# Interface mutations in a minibinder designed against a MarR family regulator

The target is a MarR family transcriptional regulator from Alphaproteobacteria, and the sequence used may represent one domain of it. The site spans its N-terminal helix and a largely hydrophobic surface formed by neighboring helices and loops.

Target sequence: MMNTVTSLMAESPEHLSPIGAGVLVAAHFGVSSDSRSFASKLGVAHALVLRECVTLAEEHQLISLENREERSQRLFYSLTAQGHDLLAKVH

Starting minibinder, 92 residues: QKERERLFKEFEERLREFEKIGLDESDLERIFDEVLRAADESPEKLKQRGIEIAEEIGERAKEKGYSDKEAAFYVIKFMIHFSRLAELIRSQ

Structure prediction before any mutation:
Amino acid sequence: MMNTVTSLMAESPEHLSPIGAGVLVAAHFGVSSDSRSFASKLGVAHALVLRECVTLAEEHQLISLENREERSQRLFYSLTAQGHDLLAKVH
Amino acid sequence: QKERERLFKEFEERLREFEKIGLDESDLERIFDEVLRAADESPEKLKQRGIEIAEEIGERAKEKGYSDKEAAFYVIKFMIHFSRLAELIRSQ
């Protein structure tokens, strides 16, 4: 997991923020697949993670946004084929 | 001098939790100075140095007995603070 994070940042740094890279890797290793769980584990504001998830889905097409809880705004997501391919290249 | 001291104090405060993986003030000052030196060389050297330091941080966490997953979160946290410091240096 750790080496995957550093390899991902090295290979595509101008396209991925540190939070974005973390979201992809955590989803890949099954550590977290929702925005609130990831924000809690990382210790960052949920709103920042939400923004990065939208970027990953809309600008990079690396995750698919599945559903969002209405009150908490918790966003569930999964890796797309492109997301899986990117992680396979750095693995 | 005075600007460096302010930037270092902010950097140190943001990375205070890293004492749990054995990074004391001396380590943080070394890392801070390495980042400043790399930034003076080029953006490419700054990026390369940041990744090298992130790898060191992950190794330190594992040496302290943290799992690979826990070490990865320390690496991600470092990269967030590193990116912020890089922006502050660029804005000078």
């Amino acid at each position: 997991m750790m080496n995957t994070v550093t390899s991902l940042m090295a290979e595509s740094p101008e396209h991925l923020s540190p939070i974005g890279a973390g979201v992809l890797v955590a989803a890949h290793f099954g550590v977290s697949s929702d925005s609130r769980s990831f924000a809690s584990k990382l210790g960052v504001a949920h709103a920042l993670v939400l923004r990065e998830c939208v970027t990953l889905a809309e600008e990079h097409q690396l995750i698919s946004l599945e559903n969002r809880e209405e009150r908490s705004q918790r966003l569930f997501y999964s890796l797309t084929a492109q997301g899986h391919d990117l992680l396979a290249k750095v693995h | 001098q005075k600007e460096r001291e302010r930037l270092f104090k902010e950097f140190e405060e943001r990375l205070r939790e890293f004492e749990k993986i054995g990074l004391d003030e001396s380590d943080l000052e070394r890392i801070f100075d390495e980042v400043l030196r790399a930034a003076d060389e080029s953006p490419e050297k700054l990026k390369q140095r940041g990744i090298e330091i992130a790898e060191e941080i992950g190794e330190r966490a594992k040496e302290k007995g943290y799992s690979d997953k826990e070490a990865a979160f320390y690496v991600i946290k470092f990269m967030i603070h590193f990116s912020r410091l890089a922006e502050l240096i660029r804005s000078q």

All structures and effects on binding described here are computed, and none has been tested experimentally. Each variant is made from the running best, initially the starting design, and compared with it. Mutations always refer to the binder, which meets the target mainly through helices 3 and 4.

## Helix 3 and the target's N-terminal helix

K62E leaves computed binding about level. Lysine and glutamate at this helix 3 position both rest against target M2, suggesting that the contact depends on the aliphatic stem more than the charge. Binder F73 loses contact with target F38 at no evident cost. The mutation is not retained.

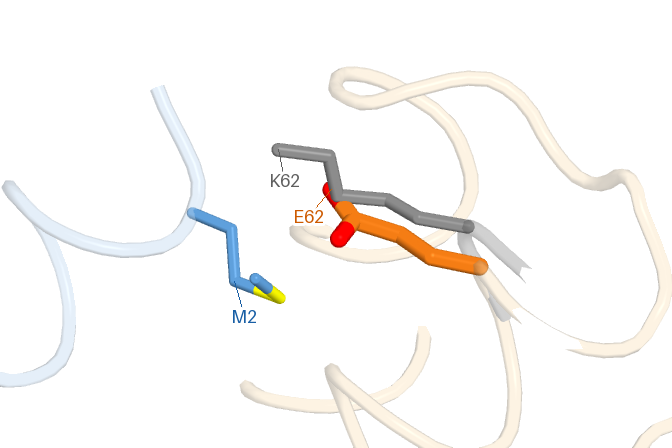
K62E beside target M2, with the old side chain in gray, the new one in orange and target residues in blue. Only one of the repeated predictions is pictured each time, with dashes for its possible hydrogen bonds; the description keeps to bonds found in a majority of the models.

A54Q is computed to be unfavorable. The original alanine only grazes target T6, and the variant cannot be placed reliably on the target. There may be too little room between the helices for a glutamine.

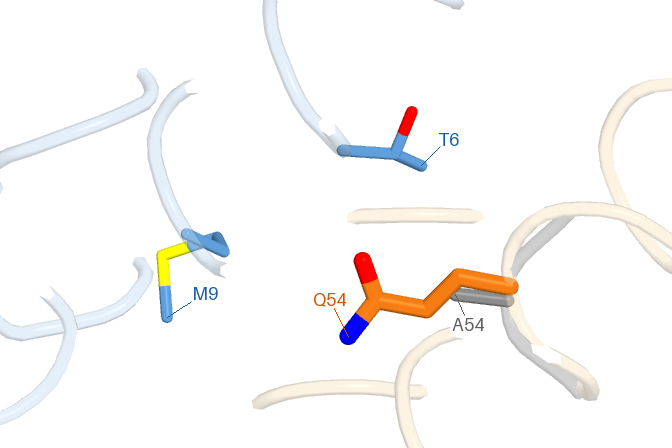
A54Q superimposed on the earlier pose, with target T6 and M9.

The pair K47R and E59M underperforms in silico. Binder K47 lies against target A10 and P13 and hydrogen-bonds to the A10 backbone, whereas binder E59 hardly reaches target M2. Arginine keeps the charge but might not reproduce the bond geometry. The variant's binding mode is uncertain, and either mutation could be responsible.

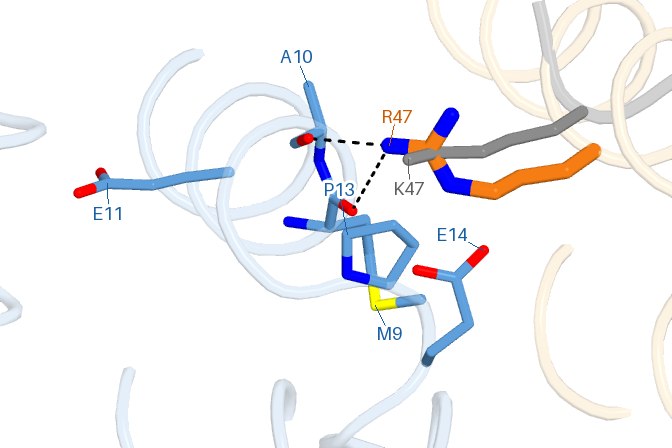
K47R near target A10, E11 and P13.

## Helix 4 between the hydrophobic patch and the target's N terminus

With G58S and I80A together, computed binding goes down. Binder G58, on helix 3, is marginally in contact with target M2, while I80, on helix 4, sits among target P18, I19 and L42. No dependable complex emerges. Alanine would cover less of this nonpolar patch, although serine could also crowd the space left by glycine.

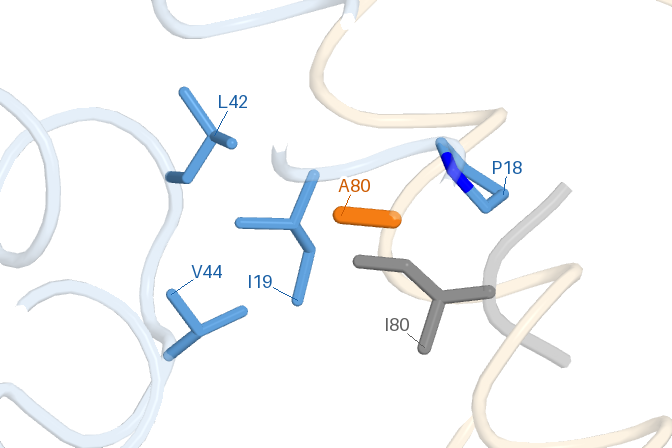
I80A facing target P18, I19, L42 and V44.

D68E underperforms the running best in silico. The aspartate touches target M1 and hydrogen-bonds to the backbone of M1 and M2; the glutamate variant has no well-defined placement. An acidic group may be accommodated here only when its reach suits those backbone bonds.

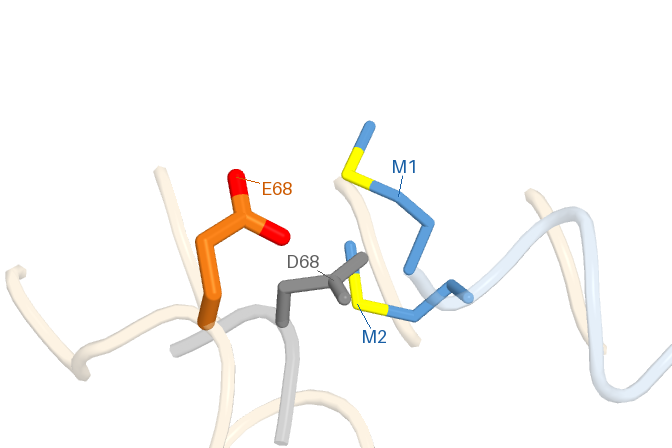
D68E next to target M1 and M2.

Combining F73D with K77F is computed to be unfavorable. Binder F73 nestles among target V31, F38, K41 and L42, and binder K77 also leans on L42. The variant's contacts cannot be assigned with confidence. Burying a carboxylate in place of an aromatic ring is a plausible penalty, but its effect cannot be separated from that of K77F.

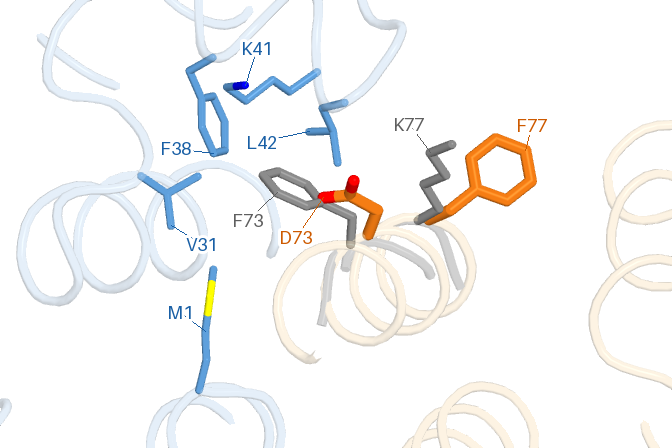
F73D and K77F overlaid on the earlier pose, with target V31, F38, K41 and L42.

With D68K, computed binding goes up sharply, and this variant becomes the running best. The lysine still touches target M1 but gives up the aspartate's backbone hydrogen bonds. Binder K69 and A72 both leave target M1: K69 now meets target G30 and hydrogen-bonds to its backbone, and A72 reaches target F29. Binder E55 loses its contact with target T6. The gain therefore seems to come from this end of helix 4 settling against the target's F29 and G30, more than from any bond made by K68 itself.

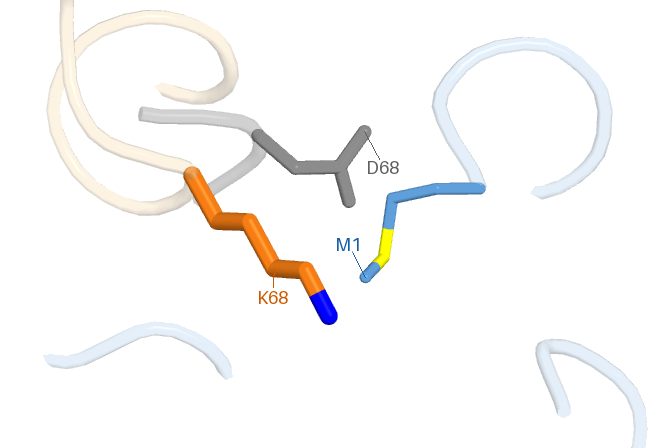
D68K and target M1, with the previous binder superimposed on the new pose.

## Polar side chains flanking the core

E55L, made on the K68 background, is computed to be strongly unfavorable. Binder E55 makes only glancing contact with target N3, and the leucine variant yields no reliable complex. So slight a contact does not explain so large a loss.

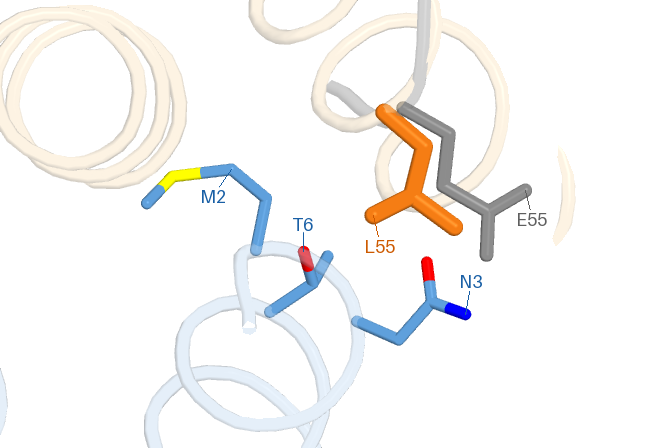
E55L placed on the earlier pose, near target M2, N3 and T6.

Computed binding goes down with K77N. In the running best, K77 lies along target L42 and hydrogen-bonds to the backbone of target K41. Asparagine keeps the L42 contact but loses the bond, probably because it is too short. A contact gained between binder I80 and target I19 does not compensate.

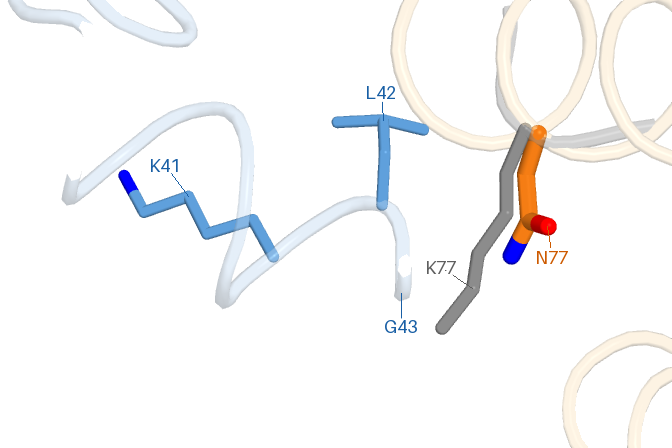
K77N alongside target K41, L42 and G43.

A variant carrying K47A and M79H underperforms in silico. At this stage binder K47 touches target A10 and E11 and forms a salt bridge with E11, whereas alanine makes no stable contact. Histidine at 79 preserves the methionine's contact with target M9, and binder F73 slips off target L42. Both the missing salt bridge and a more polar neighbor for M9 could contribute.

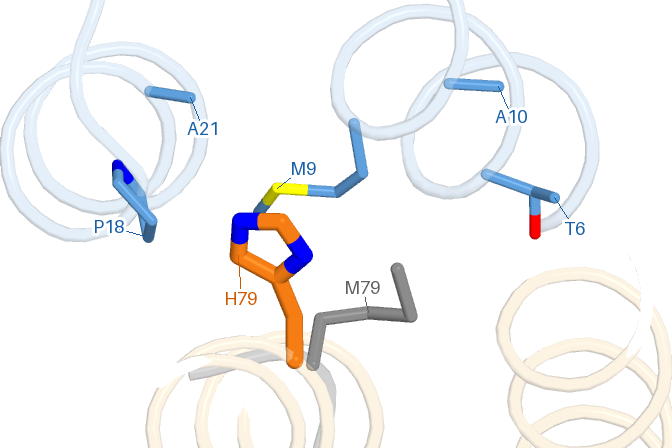
M79H among target T6, M9, A10 and P18.

## The hydrophobic face of helix 4

I80H is computed to be highly unfavorable. Isoleucine fits against target F38 and L42; histidine instead meets target I19, and the binder shifts. Binder K69 and A72 release target G30 and F29, while A72 moves onto target M1 and M2 and binder K62 onto M2. The flat, polar ring appears to suit this hydrophobic patch poorly, undoing contacts that arrived with D68K.

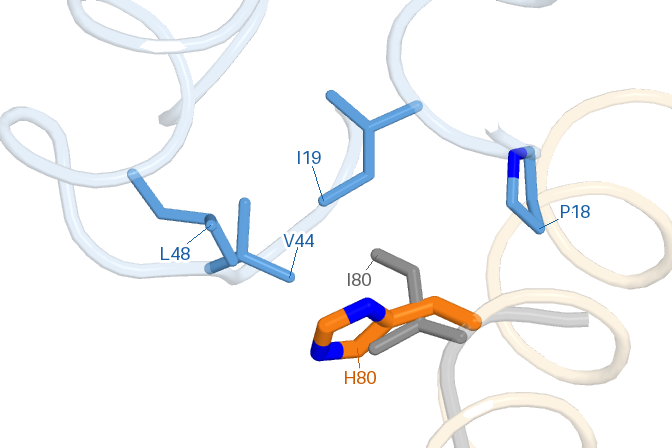
I80H with target P18, I19, V44 and L48, the previous binder aligned to the new pose.

Together, I51E and A72V make no appreciable difference to computed binding and are not carried forward. Valine extends the alanine's contact with target F29 to M2, V5 and V31. Glutamate keeps the isoleucine's contacts with target T6 and A10 but brings a negative charge close to target E11, and binder F73 loses target L42. Added packing may be offset by these costs, though neither mutation is examined alone.

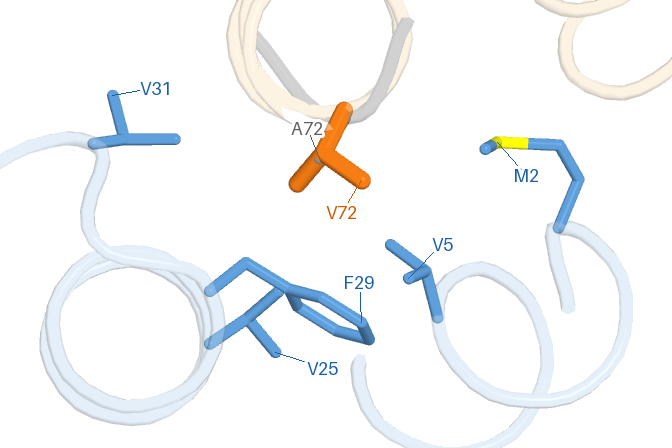
A72V surrounded by target M2, V5, V25, F29 and V31.

F73V underperforms in silico. The phenylalanine ring spans target V31, K41 and L42, of which valine reaches only V31. Binder K69 also loses its hydrogen bond to target G30 and its contact with V31, and binder A72 parts from target F29, although binder E87 gains target P18. A large ring at 73 probably helps seat this stretch of helix 4.

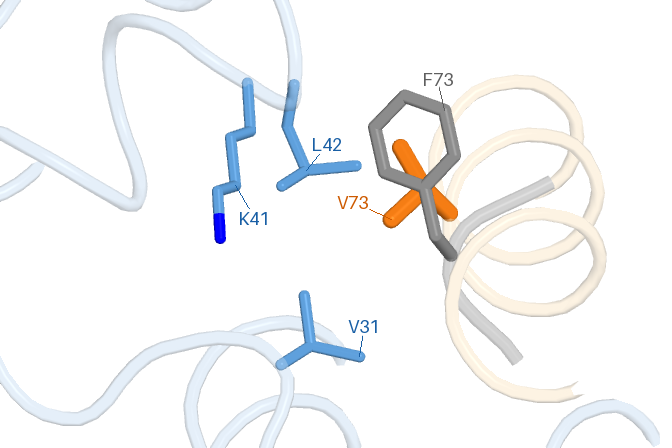
F73V opposite target V31, K41 and L42.

When G58T accompanies I76F, computed binding goes down steeply. Binder I76 occupies the middle of the site, against target M9, V25, A26 and L42, and binder G58 just brushes target M2. Both mutations add bulk, so crowding is a reasonable inference, but there is no trustworthy model of the variant complex to show where it occurs.

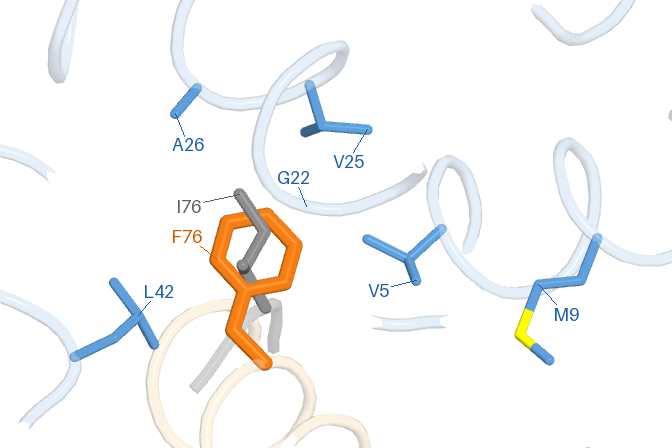
I76F amid target M9, G22, V25, A26 and L42.

S83V underperforms by a wide margin in silico. The serine sits against target P18, and with valine the binder's position becomes uncertain. Although proline is a nonpolar partner, a branched side chain may be too bulky for this spot.

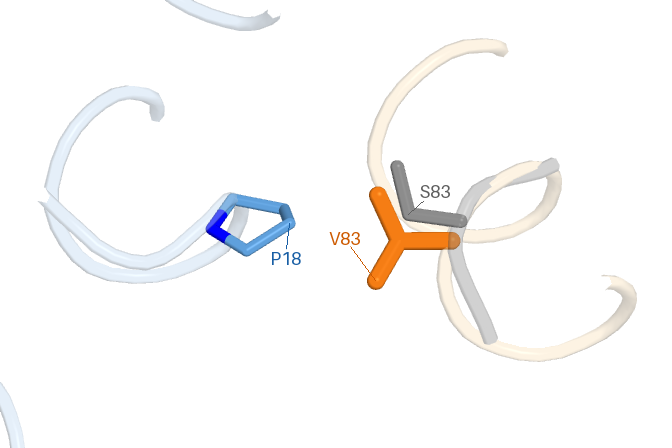
S83V mapped onto the earlier pose, beside target P18.

## Contacts around the target's loops and along helix 3

The combination of R14K and R84E is computed to be markedly unfavorable. Both arginines are peripheral: R14, on binder helix 1, skims target G43, and R84, on helix 4, skims target I19, V44 and L48. The variant has no convincing placement, and these light contacts leave the loss unexplained. Charge reversal at 84 is the larger chemical change, but its role is not isolated.

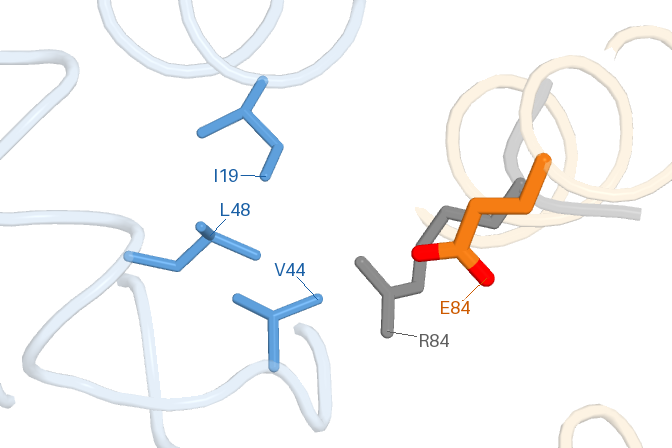
R84E near target I19, V44 and L48.

A72N with K77I sends computed binding far down. Binder A72 contacts target F29, and binder K77 both touches target L42 and bonds to the K41 backbone. The new contacts cannot be determined. Asparagine would put a polar amide in nonpolar surroundings and an isoleucine side chain cannot donate a hydrogen bond, so either change could be costly.

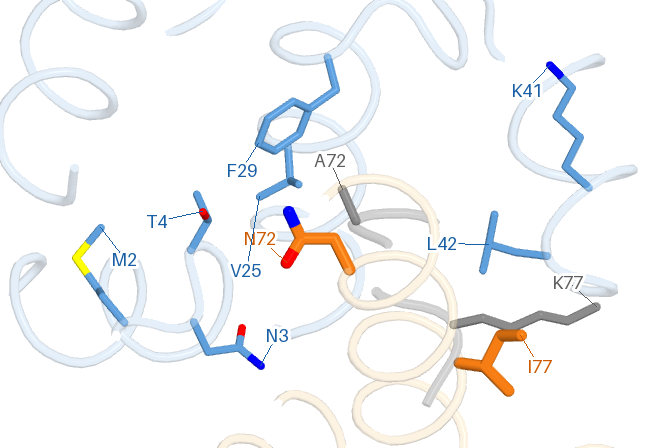
A72N and K77I with target M2, V25, F29, K41 and L42.

The variant with I51K and F73Y outperforms the running best in silico, and both mutations are retained. Lysine preserves the contacts with target T6 and A10 and also reaches target S7, to which it hydrogen-bonds. Tyrosine maintains the ring's contacts with target V31, K41 and L42, and binder E55 regains target T6. The S7 bond is an attractive explanation, but the benefit can be assigned only to the pair.

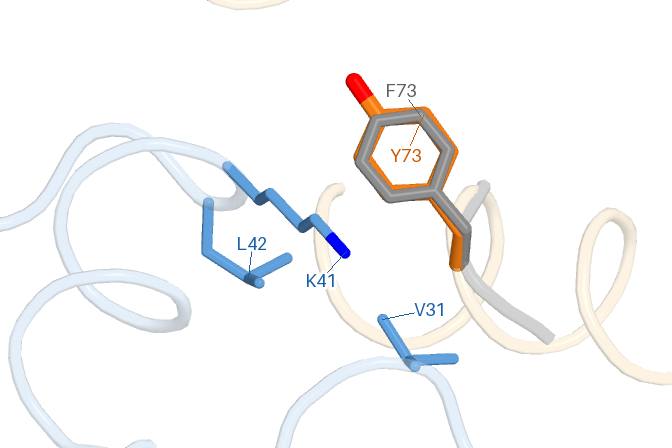
F73Y against target V31, K41 and L42.

## The complete interface

The best design overall carries I51K, D68K and F73Y. It far outperforms the starting design in silico, and its interface is predicted with confidence.

Final sequence: QKERERLFKEFEERLREFEKIGLDESDLERIFDEVLRAADESPEKLKQRGKEIAEEIGERAKEKGYSKKEAAYYVIKFMIHFSRLAELIRSQ

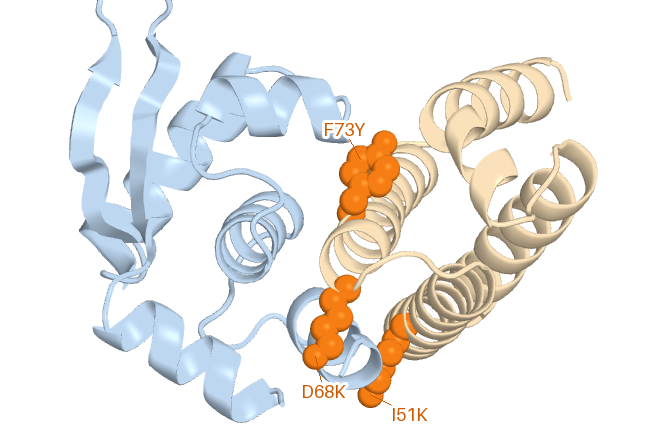
The final complex, with the target in pale blue, the binder in pale orange and side chains that differ from the start as orange spheres.

The predictions favor a binder whose helix 4 presents a closely fitted hydrophobic face. An aromatic ring at 73 covers target V31, K41 and L42, isoleucine at 76 fills the center near target M9, V25 and A26, and isoleucine at 80 meets target I19, F38 and L42. Binder M79 lies over target M9 and A10. A small nonpolar residue suits position 72 beside target F29, and serine is preferred to valine at 83 beside target P18.

Around this core, the models favor long, positively charged side chains on the binder, several of which bond to the target backbone. Lysine at 68 gives the clearest single gain, accompanied by a bond from binder K69 to target G30. Lysine is preferred to asparagine at 77, and K51, supported only together with Y73, bonds to target S7. In the final model, binder R14 and H81 also engage the backbone of target G43 and L42, respectively.

The predictions argue against an acidic residue at binder position 68, loss of the ring at 73, histidine at 80, glutamine at 54 and leucine in place of E55. Evidence from paired mutations is less specific, but it also cautions against enlarging G58 or I76, shortening K47 or I80, placing a polar amide at 72 and reversing the charge at 84.